# A nanobody against a TNase-like domain

A valine on a surface loop of the target sits where CDR1 and CDR3 of the starting nanobody meet. The target is a TNase-like domain-containing protein from Sphingomonadales, and the valine adjoins a nonpolar helical patch with polar and acidic edges.

Target sequence: MLTASLLLALTAAPQTPCTVTDGDTIRCGEERVRVTGIDAPETRACRQGRRCVEGDGAASTRAMEALVDGAELTFVRLGQDRYGRTLAVVYANGVNVACVQLAARQACYVERWDDRRLVAADCPALAASRAVS

Starting nanobody: EVQLVESGGGLVQPGGSLRLSCAASGFTLNRRYIGWFRQAPGQEREFVAWIYGKGGITYYSDSAKGRFTISRDNAKNTVYLQMNSLKPEDTGVYFCAKLEGGRFILEGFGSWGQGTQVTVSS

Computed backbone of the complex, before any changes:
């Protein structure tokens, strides 16, 4: 005899279709989701006064697309940033997408952005090797 | 039933090459992570490399980087490990495993194959 609580824990609500904005940002309907704990290179020229991660923004975007496309996405939502984006840990088919972006060298790990160290707990060696100060 | 079967091991001299295969059944490689690990006698299993079945994202240990190449053939549902410039330190039983949990650590991998022996000796 399963309780309603157990059934809710085993099922996700129907997922809003999501598209990839860049290597650390996805959009799900009206919700812009910023993948916490990582910083990916921009797809456009770096705006004045901003520090930007070195790398190929288009390649980083394509890597995130490979993870998200056709995947069951789940989120641990942690709040919003000053731009109204949802800060979240994002799982594609149960796998932390930040960890994969780090492994692919398509993002760097930013410890101060990793709320409760949720990303580092999922891939400690990757977080350590890809960390920036 | 998820199964992984390794093959392609053998005896090779230092500097030689081997290609290992990991044939998967009970799941498709698309959107899955398959890793290679190795174990020398009396040692813990050591991470070698993993691959994501879609888009070809790969990750290598420091000891494998530059010498080993992990690849896959989704039509054959098979993952490969091409090992070049082999050294005696590469000797061990090589296992493939599927990522079962969401964590990229040894404990996150399962569905282990039986292993294939690689021996690098003159």
């Amino acid at each position: 005899m399963l309780t309603a609580s157990l059934l809710l824990a085993l099922t996700a609500a129907p997922q809003t279709p999501c598209t990839v904005t860049d290597g650390d940002t996805i959009r799900c309907g009206e919700e812009r989701v910023r993948v916490t704990g990582i910083d990916a290179p921009e797809t456009r020229a770096c705006r004045q006064g901003r520090r930007c991660v070195e790398g190929d923004g288009a390649a980083s975007t394509r890597a995130m697309e490979a993870l998200v496309d056709g995947a069951e996405l789940t989120f641990v939502r942690l709040g919003q940033d000053r731009y109204g984006r949802t800060l979240a840990v994002v799982y594609a088919n149960g796998v932390n997408v930040a960890c994969v972006q780090l492994a692919a060298r398509q993002a760097c790990y930013v410890e101060r952005w990793d709320d409760r160290r949720l990303v580092a707990a999922d891939c400690p060696a990757l977080a350590a090797s890809r960390a920036v100060s | 039933e998820v199964q992984l079967v390794e093959s392609g091991g053998g005896l090779v001299q230092p500097g030689g090459s081997l290609r290992l295969s990991c044939a998967a059944s009970g799941f498709t490689l698309n959107r899955r992570y398959i890793g290679w690990f190795r174990q020398a006698p009396g040692q813990e299993r050591e991470f070698v490399a993993w691959i994501y079945g879609k888009g070809g994202i790969t990750y290598y240990s420091d000891s494998a980087k530059g010498r080993f190449t992990i690849s896959r053939d989704n039509a054959k549902n098979t993952v490969y490990l091409q090992m070049n410039s082999l050294k005696p330190e590469d000797t061990g039983v090589y296992f493939c495993a599927k990522l079962e949990g969401g964590r990229f650590i040894l404990e996150g991998f399962g569905s282990w194959g039986q292993g294939t022996q690689v021996t690098v000796s003159s």

The valine is target Val95. Numbering runs sequentially along each chain and follows no antibody scheme. All structures and binding effects here are computed, and none was measured. Each trial edits the parent, meaning the best design so far.

## Around target Val95

Q: What does L99W, in CDR3, do in trial 1?

A: Predicted affinity is far lower, and the parent stays. Binder Leu99 rests against target Val95, whereas the tryptophan variant cannot be placed reliably on the target. The large indole may not fit the space that leucine occupies.

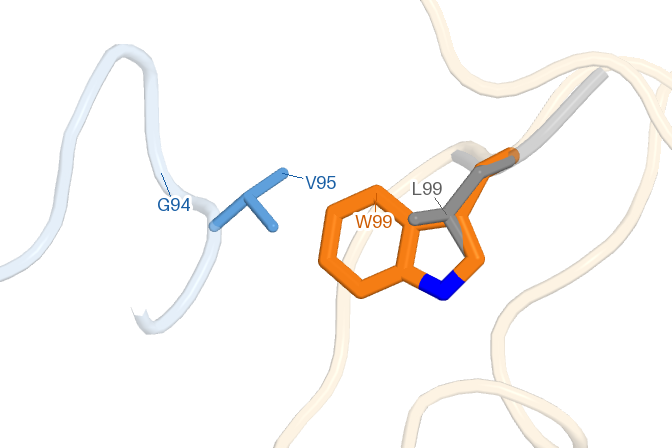
L99W is laid onto the parent's pose near target Gly94 and Val95, with the old side chain gray, the new one orange and target residues blue. Only one of the repeated predictions is pictured each time, with dashes for its possible hydrogen bonds; the text follows the consensus of the predictions, so the two can differ.

Q: How does Y33L, in CDR1, fare in trial 2?

A: It scores above the parent and is carried forward. Binder Tyr33 touches target Val95 and Val100, while Leu33 keeps only Val95. However, binder Tyr52 now reaches both valines, and binder Arg31 reaches target Ala71. The smaller side chain plausibly lets its neighbours settle closer while still covering Val95.

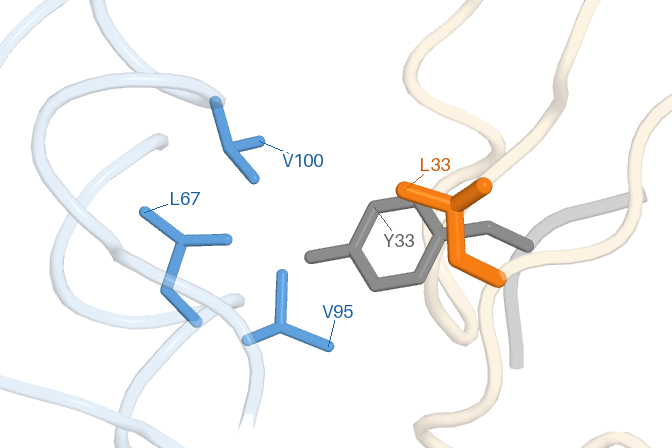
Y33L is shown with target Leu67, Val95 and Val100.

## The loop edge and the helical patch

Q: Trial 3 combines R31F and R32D in CDR1, Y59V in CDR2 and L99W in CDR3. What follows?

A: The variant scores far below the parent and is dropped. In the parent, Arg31 hydrogen-bonds to the backbone of target Asp69 and Gly70. Binder Arg32 grazes target Asn93, while binder Tyr59 and Leu99 meet target Leu126 and Val95 respectively. The variant has no dependable modelled position. L99W is damaging alone in trial 1 and could be enough here, so the other edits cannot be judged.

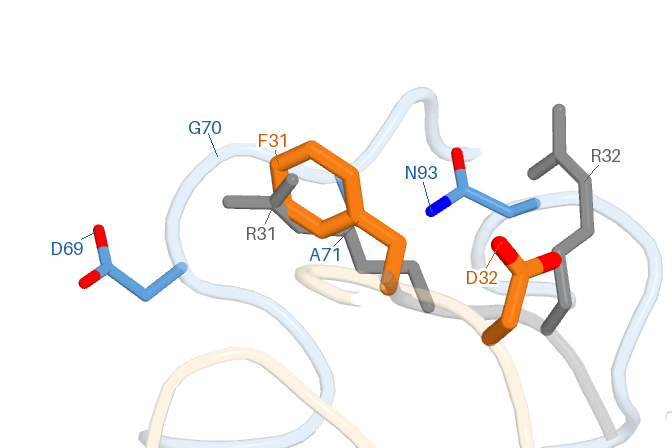
R31F and R32D are shown with target Asp69, Gly70, Ala71 and Asn93.

Q: What comes of R31F, R32Y, I57N and F104Y, spread over all three CDRs in trial 4?

A: Predicted affinity is much lower, so the parent is kept. Its Ile57 lies against target Val100 and Ala104, and its Phe104 sits among target Val95, Cys99, Val100 and Cys123. The edits bring polar groups to both nonpolar spots and remove the hydrogen-bonding side chain of binder Arg31. Any of these could matter, but the variant's placement is too uncertain to tell.

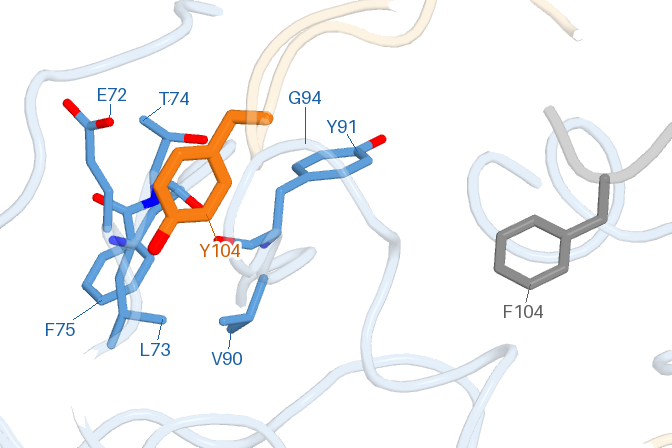
F104Y is laid onto the parent's pose, with target residues including Glu72, Phe75, Tyr91 and Gly94.

Q: Where does trial 5 land, with R32H in CDR1 and W50F, Y52V and I57E in CDR2?

A: It scores far below the parent, which stays. Binder Trp50 covers target Ala103, and binder Tyr52 spans target Leu67, Val95 and Val100. After the edits, no trustworthy complex emerges. Shrinking two aromatics and putting a carboxylate at binder position 57 probably suits this nonpolar patch poorly, although no edit is isolated.

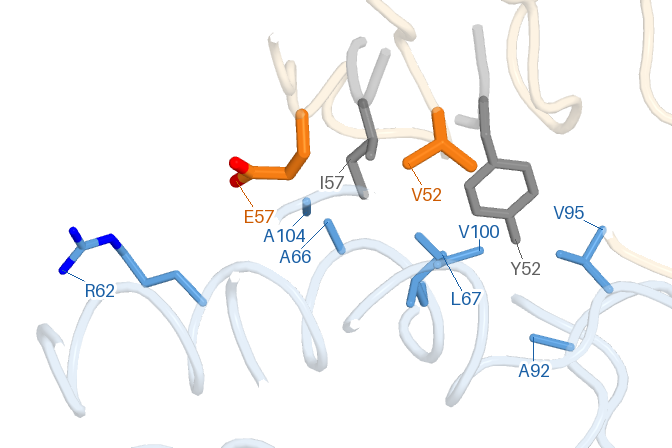
Y52V and I57E are shown with target residues including Ala66, Leu67, Val95 and Val100.

Q: What does R32N do alone in trial 6?

A: Predicted affinity is about the same, and the edit is not kept. Binder Arg32 only brushes target Asn93, and Asn32 makes no lasting contact. Binder Arg31 loses its bond to the target Asp69 backbone and its contact with Ala71, and binder Phe104 loses target Val100. These contacts and the arginine at position 32 appear dispensable.

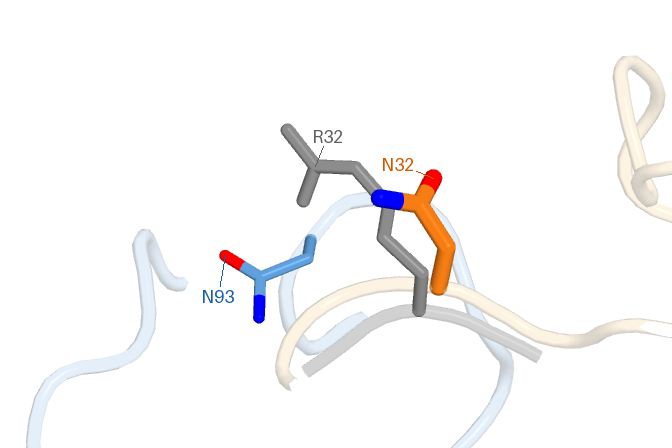
R32N is shown beside target Asn93.

## CDR3 and the target's cysteines

Q: How does F104L compare with the parent in trial 7?

A: The two score about level, and the parent stays. Of the four target side chains around binder Phe104, Leu104 keeps only Cys99, but the backbone-to-backbone hydrogen bond with target Asp122 survives. Binder Trp50 also picks up target Val100, which may offset the lost ring contacts.

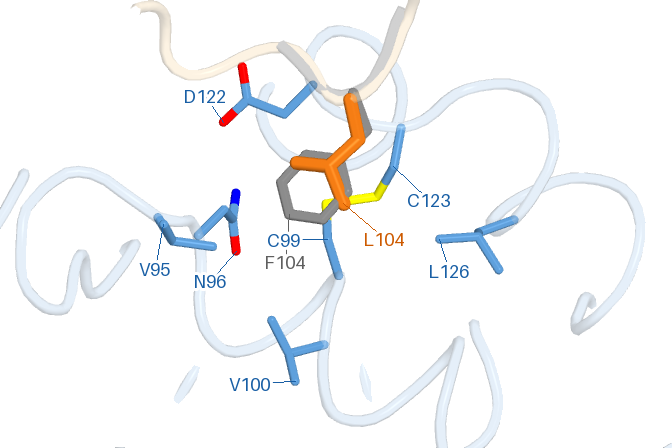
F104L is shown with target residues including Val95, Cys99, Val100, Asp122 and Cys123.

Q: Trial 8 joins R32S in CDR1 with E100S, G101S and F104L in CDR3. What is the result?

A: Predicted affinity is higher, and all four edits enter the parent. Binder Ser32 and Ser100 make no steady contact, Ser101 skims target Gly94 as the glycine does, and Leu104 behaves as in trial 7.

The new contacts arise elsewhere: binder Tyr52 hydrogen-bonds to target Asn93 and the Ala92 backbone. Meanwhile binder Arg31 lets go of target Asp69 and Ala71, and binder Ile57 leaves target Ala104. Since F104L alone is neutral, the serines probably contribute, perhaps by letting the loops reseat, but no single one can be credited.

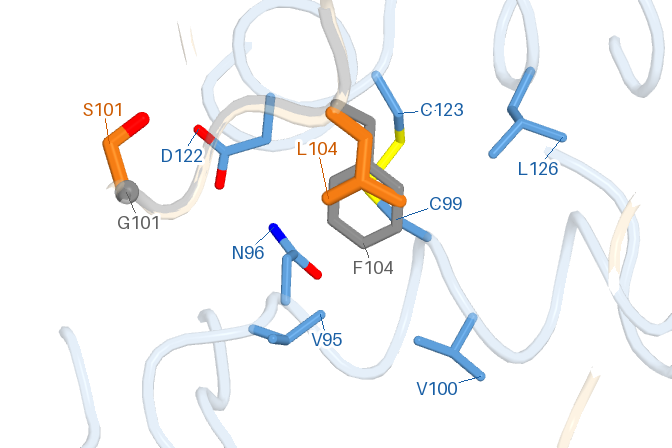
F104L and G101S are shown with target residues including Val95, Cys99, Asp122 and Cys123.

## The polar rim

Q: What effect does R31N, in CDR1, have in trial 9?

A: Predicted affinity barely changes, and the parent keeps its arginine. Binder Arg31 now lies against target Asn93 and hydrogen-bonds to it. Asn31 keeps the contact without the bond, and binder Tyr52 also loses its bond to Asn93. Such bonds may be worth little where water can replace them.

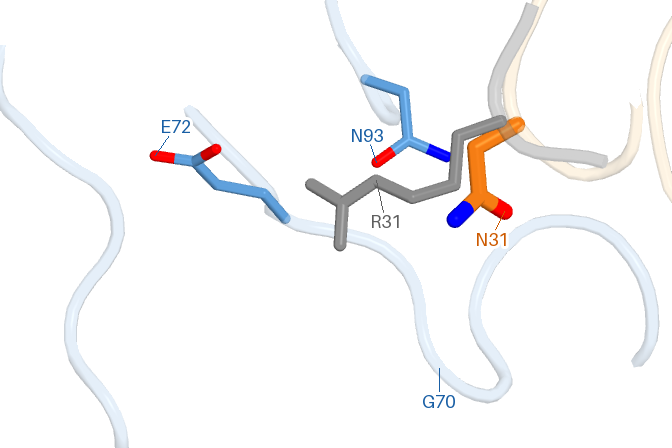
R31N is shown with target Gly70, Glu72 and Asn93.

Q: And K54R, in CDR2, in trial 10?

A: It scores on a par with the parent and is not adopted. Lysine and arginine at binder position 54 both form a salt bridge with target Asp69, which suggests that either positive group serves.

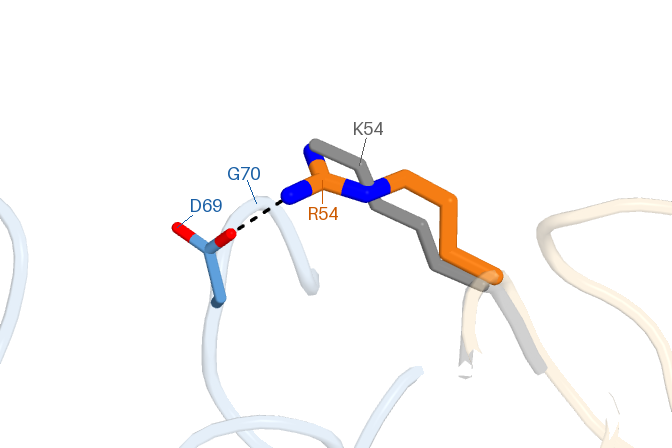
K54R is shown with target Asp69 and Gly70.

## Across the nonpolar face

Q: What happens with L104W, in CDR3, in trial 11?

A: Predicted affinity is far lower, so Leu104 remains. Binder Trp104 keeps target Cys99 and the backbone bond to Asp122, and adds target Val100, Cys123 and Leu126. The contacts alone do not explain the drop. Leucine and phenylalanine are both tolerated, so the indole may exceed the size that fits without strain.

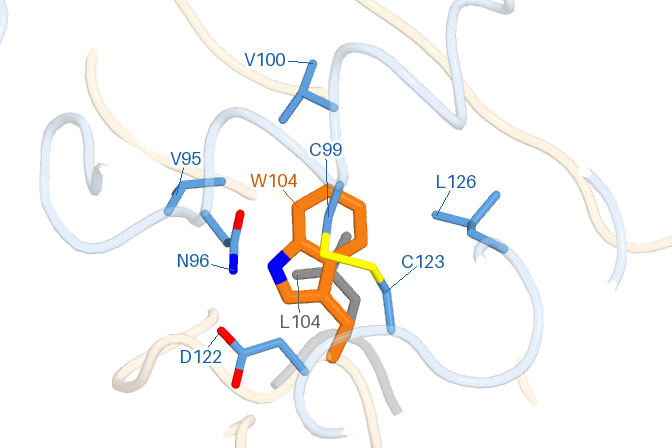
L104W is shown with target residues including Cys99, Val100, Asp122, Cys123 and Leu126.

Q: How does the design respond to L33W, in CDR1, in trial 12?

A: It scores far below the parent, and the edit is discarded. Binder Trp33 reaches target Val100 as well as Val95, like the original tyrosine. However, binder Tyr52 loses its hydrogen bonds to target Ala92 and Asn93, and binder Arg31 no longer rests on Asn93. Bulk here seems to displace neighbours, consistent with trial 2.

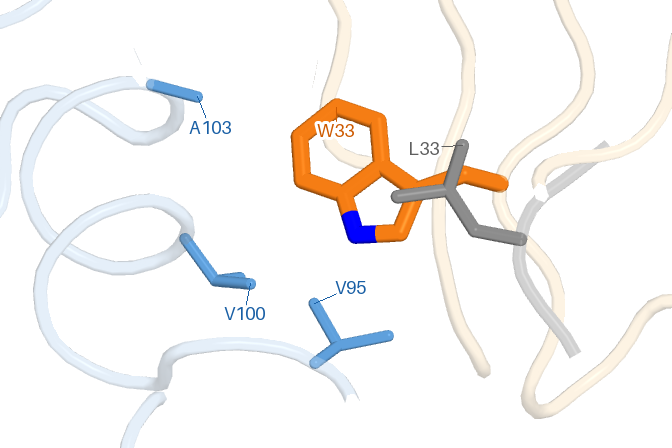
L33W is shown with target Val95, Val100 and Ala103.

Q: Trial 13 brings Y59W in CDR2 together with L99I, S101H and R103W in CDR3. How does it fare?

A: Predicted affinity is much lower, and none of the edits is kept. Binder Trp59 holds target Ala103 but loses Leu126. Binder Ile99 only grazes target Val95, and binder His101 stays marginal at target Gly94. Binder Trp103 trades the arginine's contact with target Asp122 for Cys99, Val100, Ala103, Cys123 and Leu126.

Elsewhere, binder Arg31, Tyr52 and Ile57 lose contacts with target Asn93, Ala92 and Leu67 respectively. The new packing may come at the expense of the wider fit, but the edits cannot be separated.

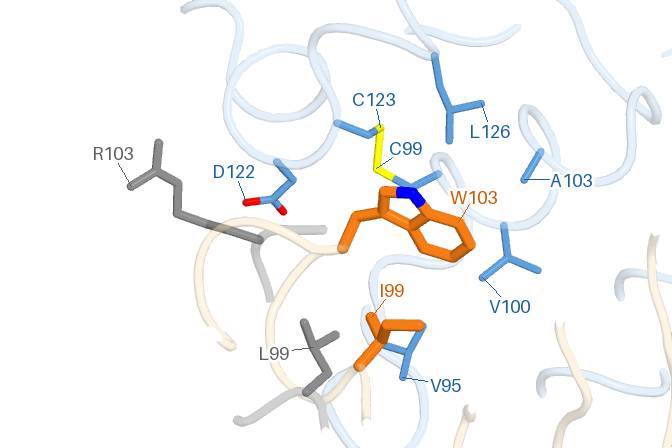
R103W and L99I are shown with target residues including Val95, Cys99, Asp122 and Leu126.

Q: What does I57F, in CDR2, do in trial 14?

A: The variant scores above the parent and replaces it. Binder Phe57 keeps the isoleucine's contacts with target Leu67 and Val100 and extends to the helical Ala63 and Ala66. Binder Leu104 also gains target Cys123. The short alanine side chains probably leave a shallow nonpolar surface that a flat ring covers well.

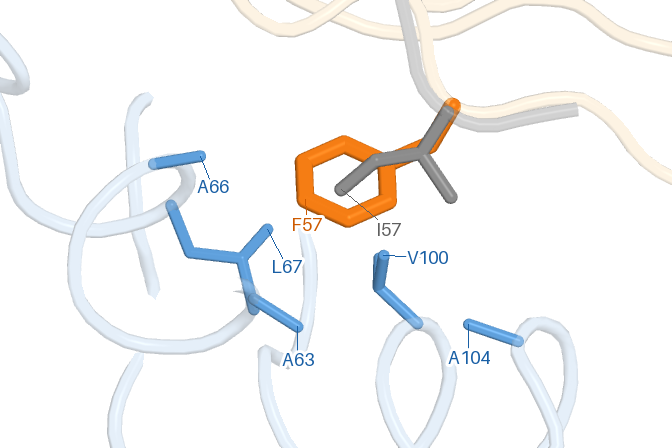
I57F is shown with target Ala63, Ala66, Leu67, Val100 and Ala104.

Q: Where does L33F, in CDR1, stand in trial 15?

A: It scores below the parent, so Leu33 stays. Binder Phe33 touches target Val95 just as leucine does. Binder Arg103 gains target Asp122, but binder Leu104 loses target Cys99 and Cys123. Like tyrosine and tryptophan, this ring appears to disturb packing elsewhere.

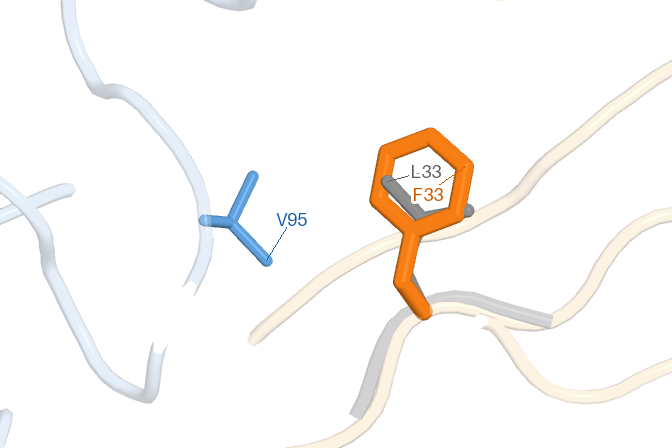
L33F is shown beside target Val95.

## The whole interface

The best design comes from trial 14. It carries R32S, Y33L, I57F, E100S, G101S and F104L, and its predicted affinity is far higher than that of the starting nanobody.

Final nanobody: EVQLVESGGGLVQPGGSLRLSCAASGFTLNRSLIGWFRQAPGQEREFVAWIYGKGGFTYYSDSAKGRFTISRDNAKNTVYLQMNSLKPEDTGVYFCAKLSSGRLILEGFGSWGQGTQVTVSS

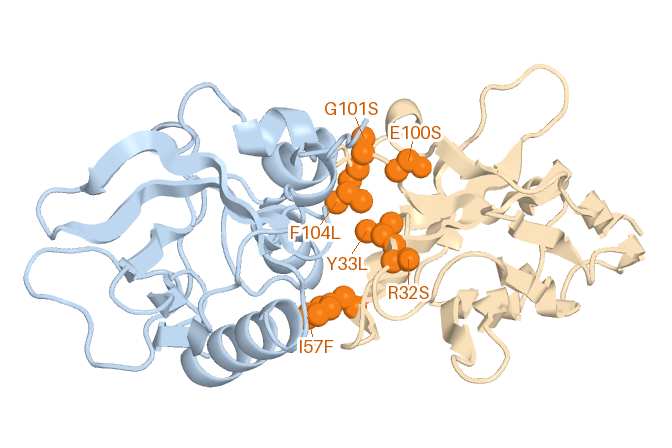
The final complex is shown with the target pale blue, the binder pale orange and side chains that differ from the start as orange spheres.

The predictions favor nonpolar side chains sized to each spot. Binder position 33 does best with leucine against target Val95, and position 57 with phenylalanine across target Ala63, Ala66, Leu67 and Val100. Binder position 104 accepts leucine or phenylalanine by the target's cysteines, with its backbone bonded to target Asp122.

The binder's Trp50, Tyr52, Tyr59 and Ile105 complete the modelled nonpolar face, with Tyr52 also hydrogen-bonding to the target loop, though none is edited alone. At the rim, lysine or arginine at binder position 54 pairs with target Asp69, and binder positions 31 and 32 tolerate smaller polar residues.

The predictions disfavor aromatic rings at binder position 33 and tryptophan at 99 or 104. Polar or charged residues at 57 also look unpromising, though they appear only alongside other edits. On this target, a larger side chain can touch more residues and still lower predicted affinity.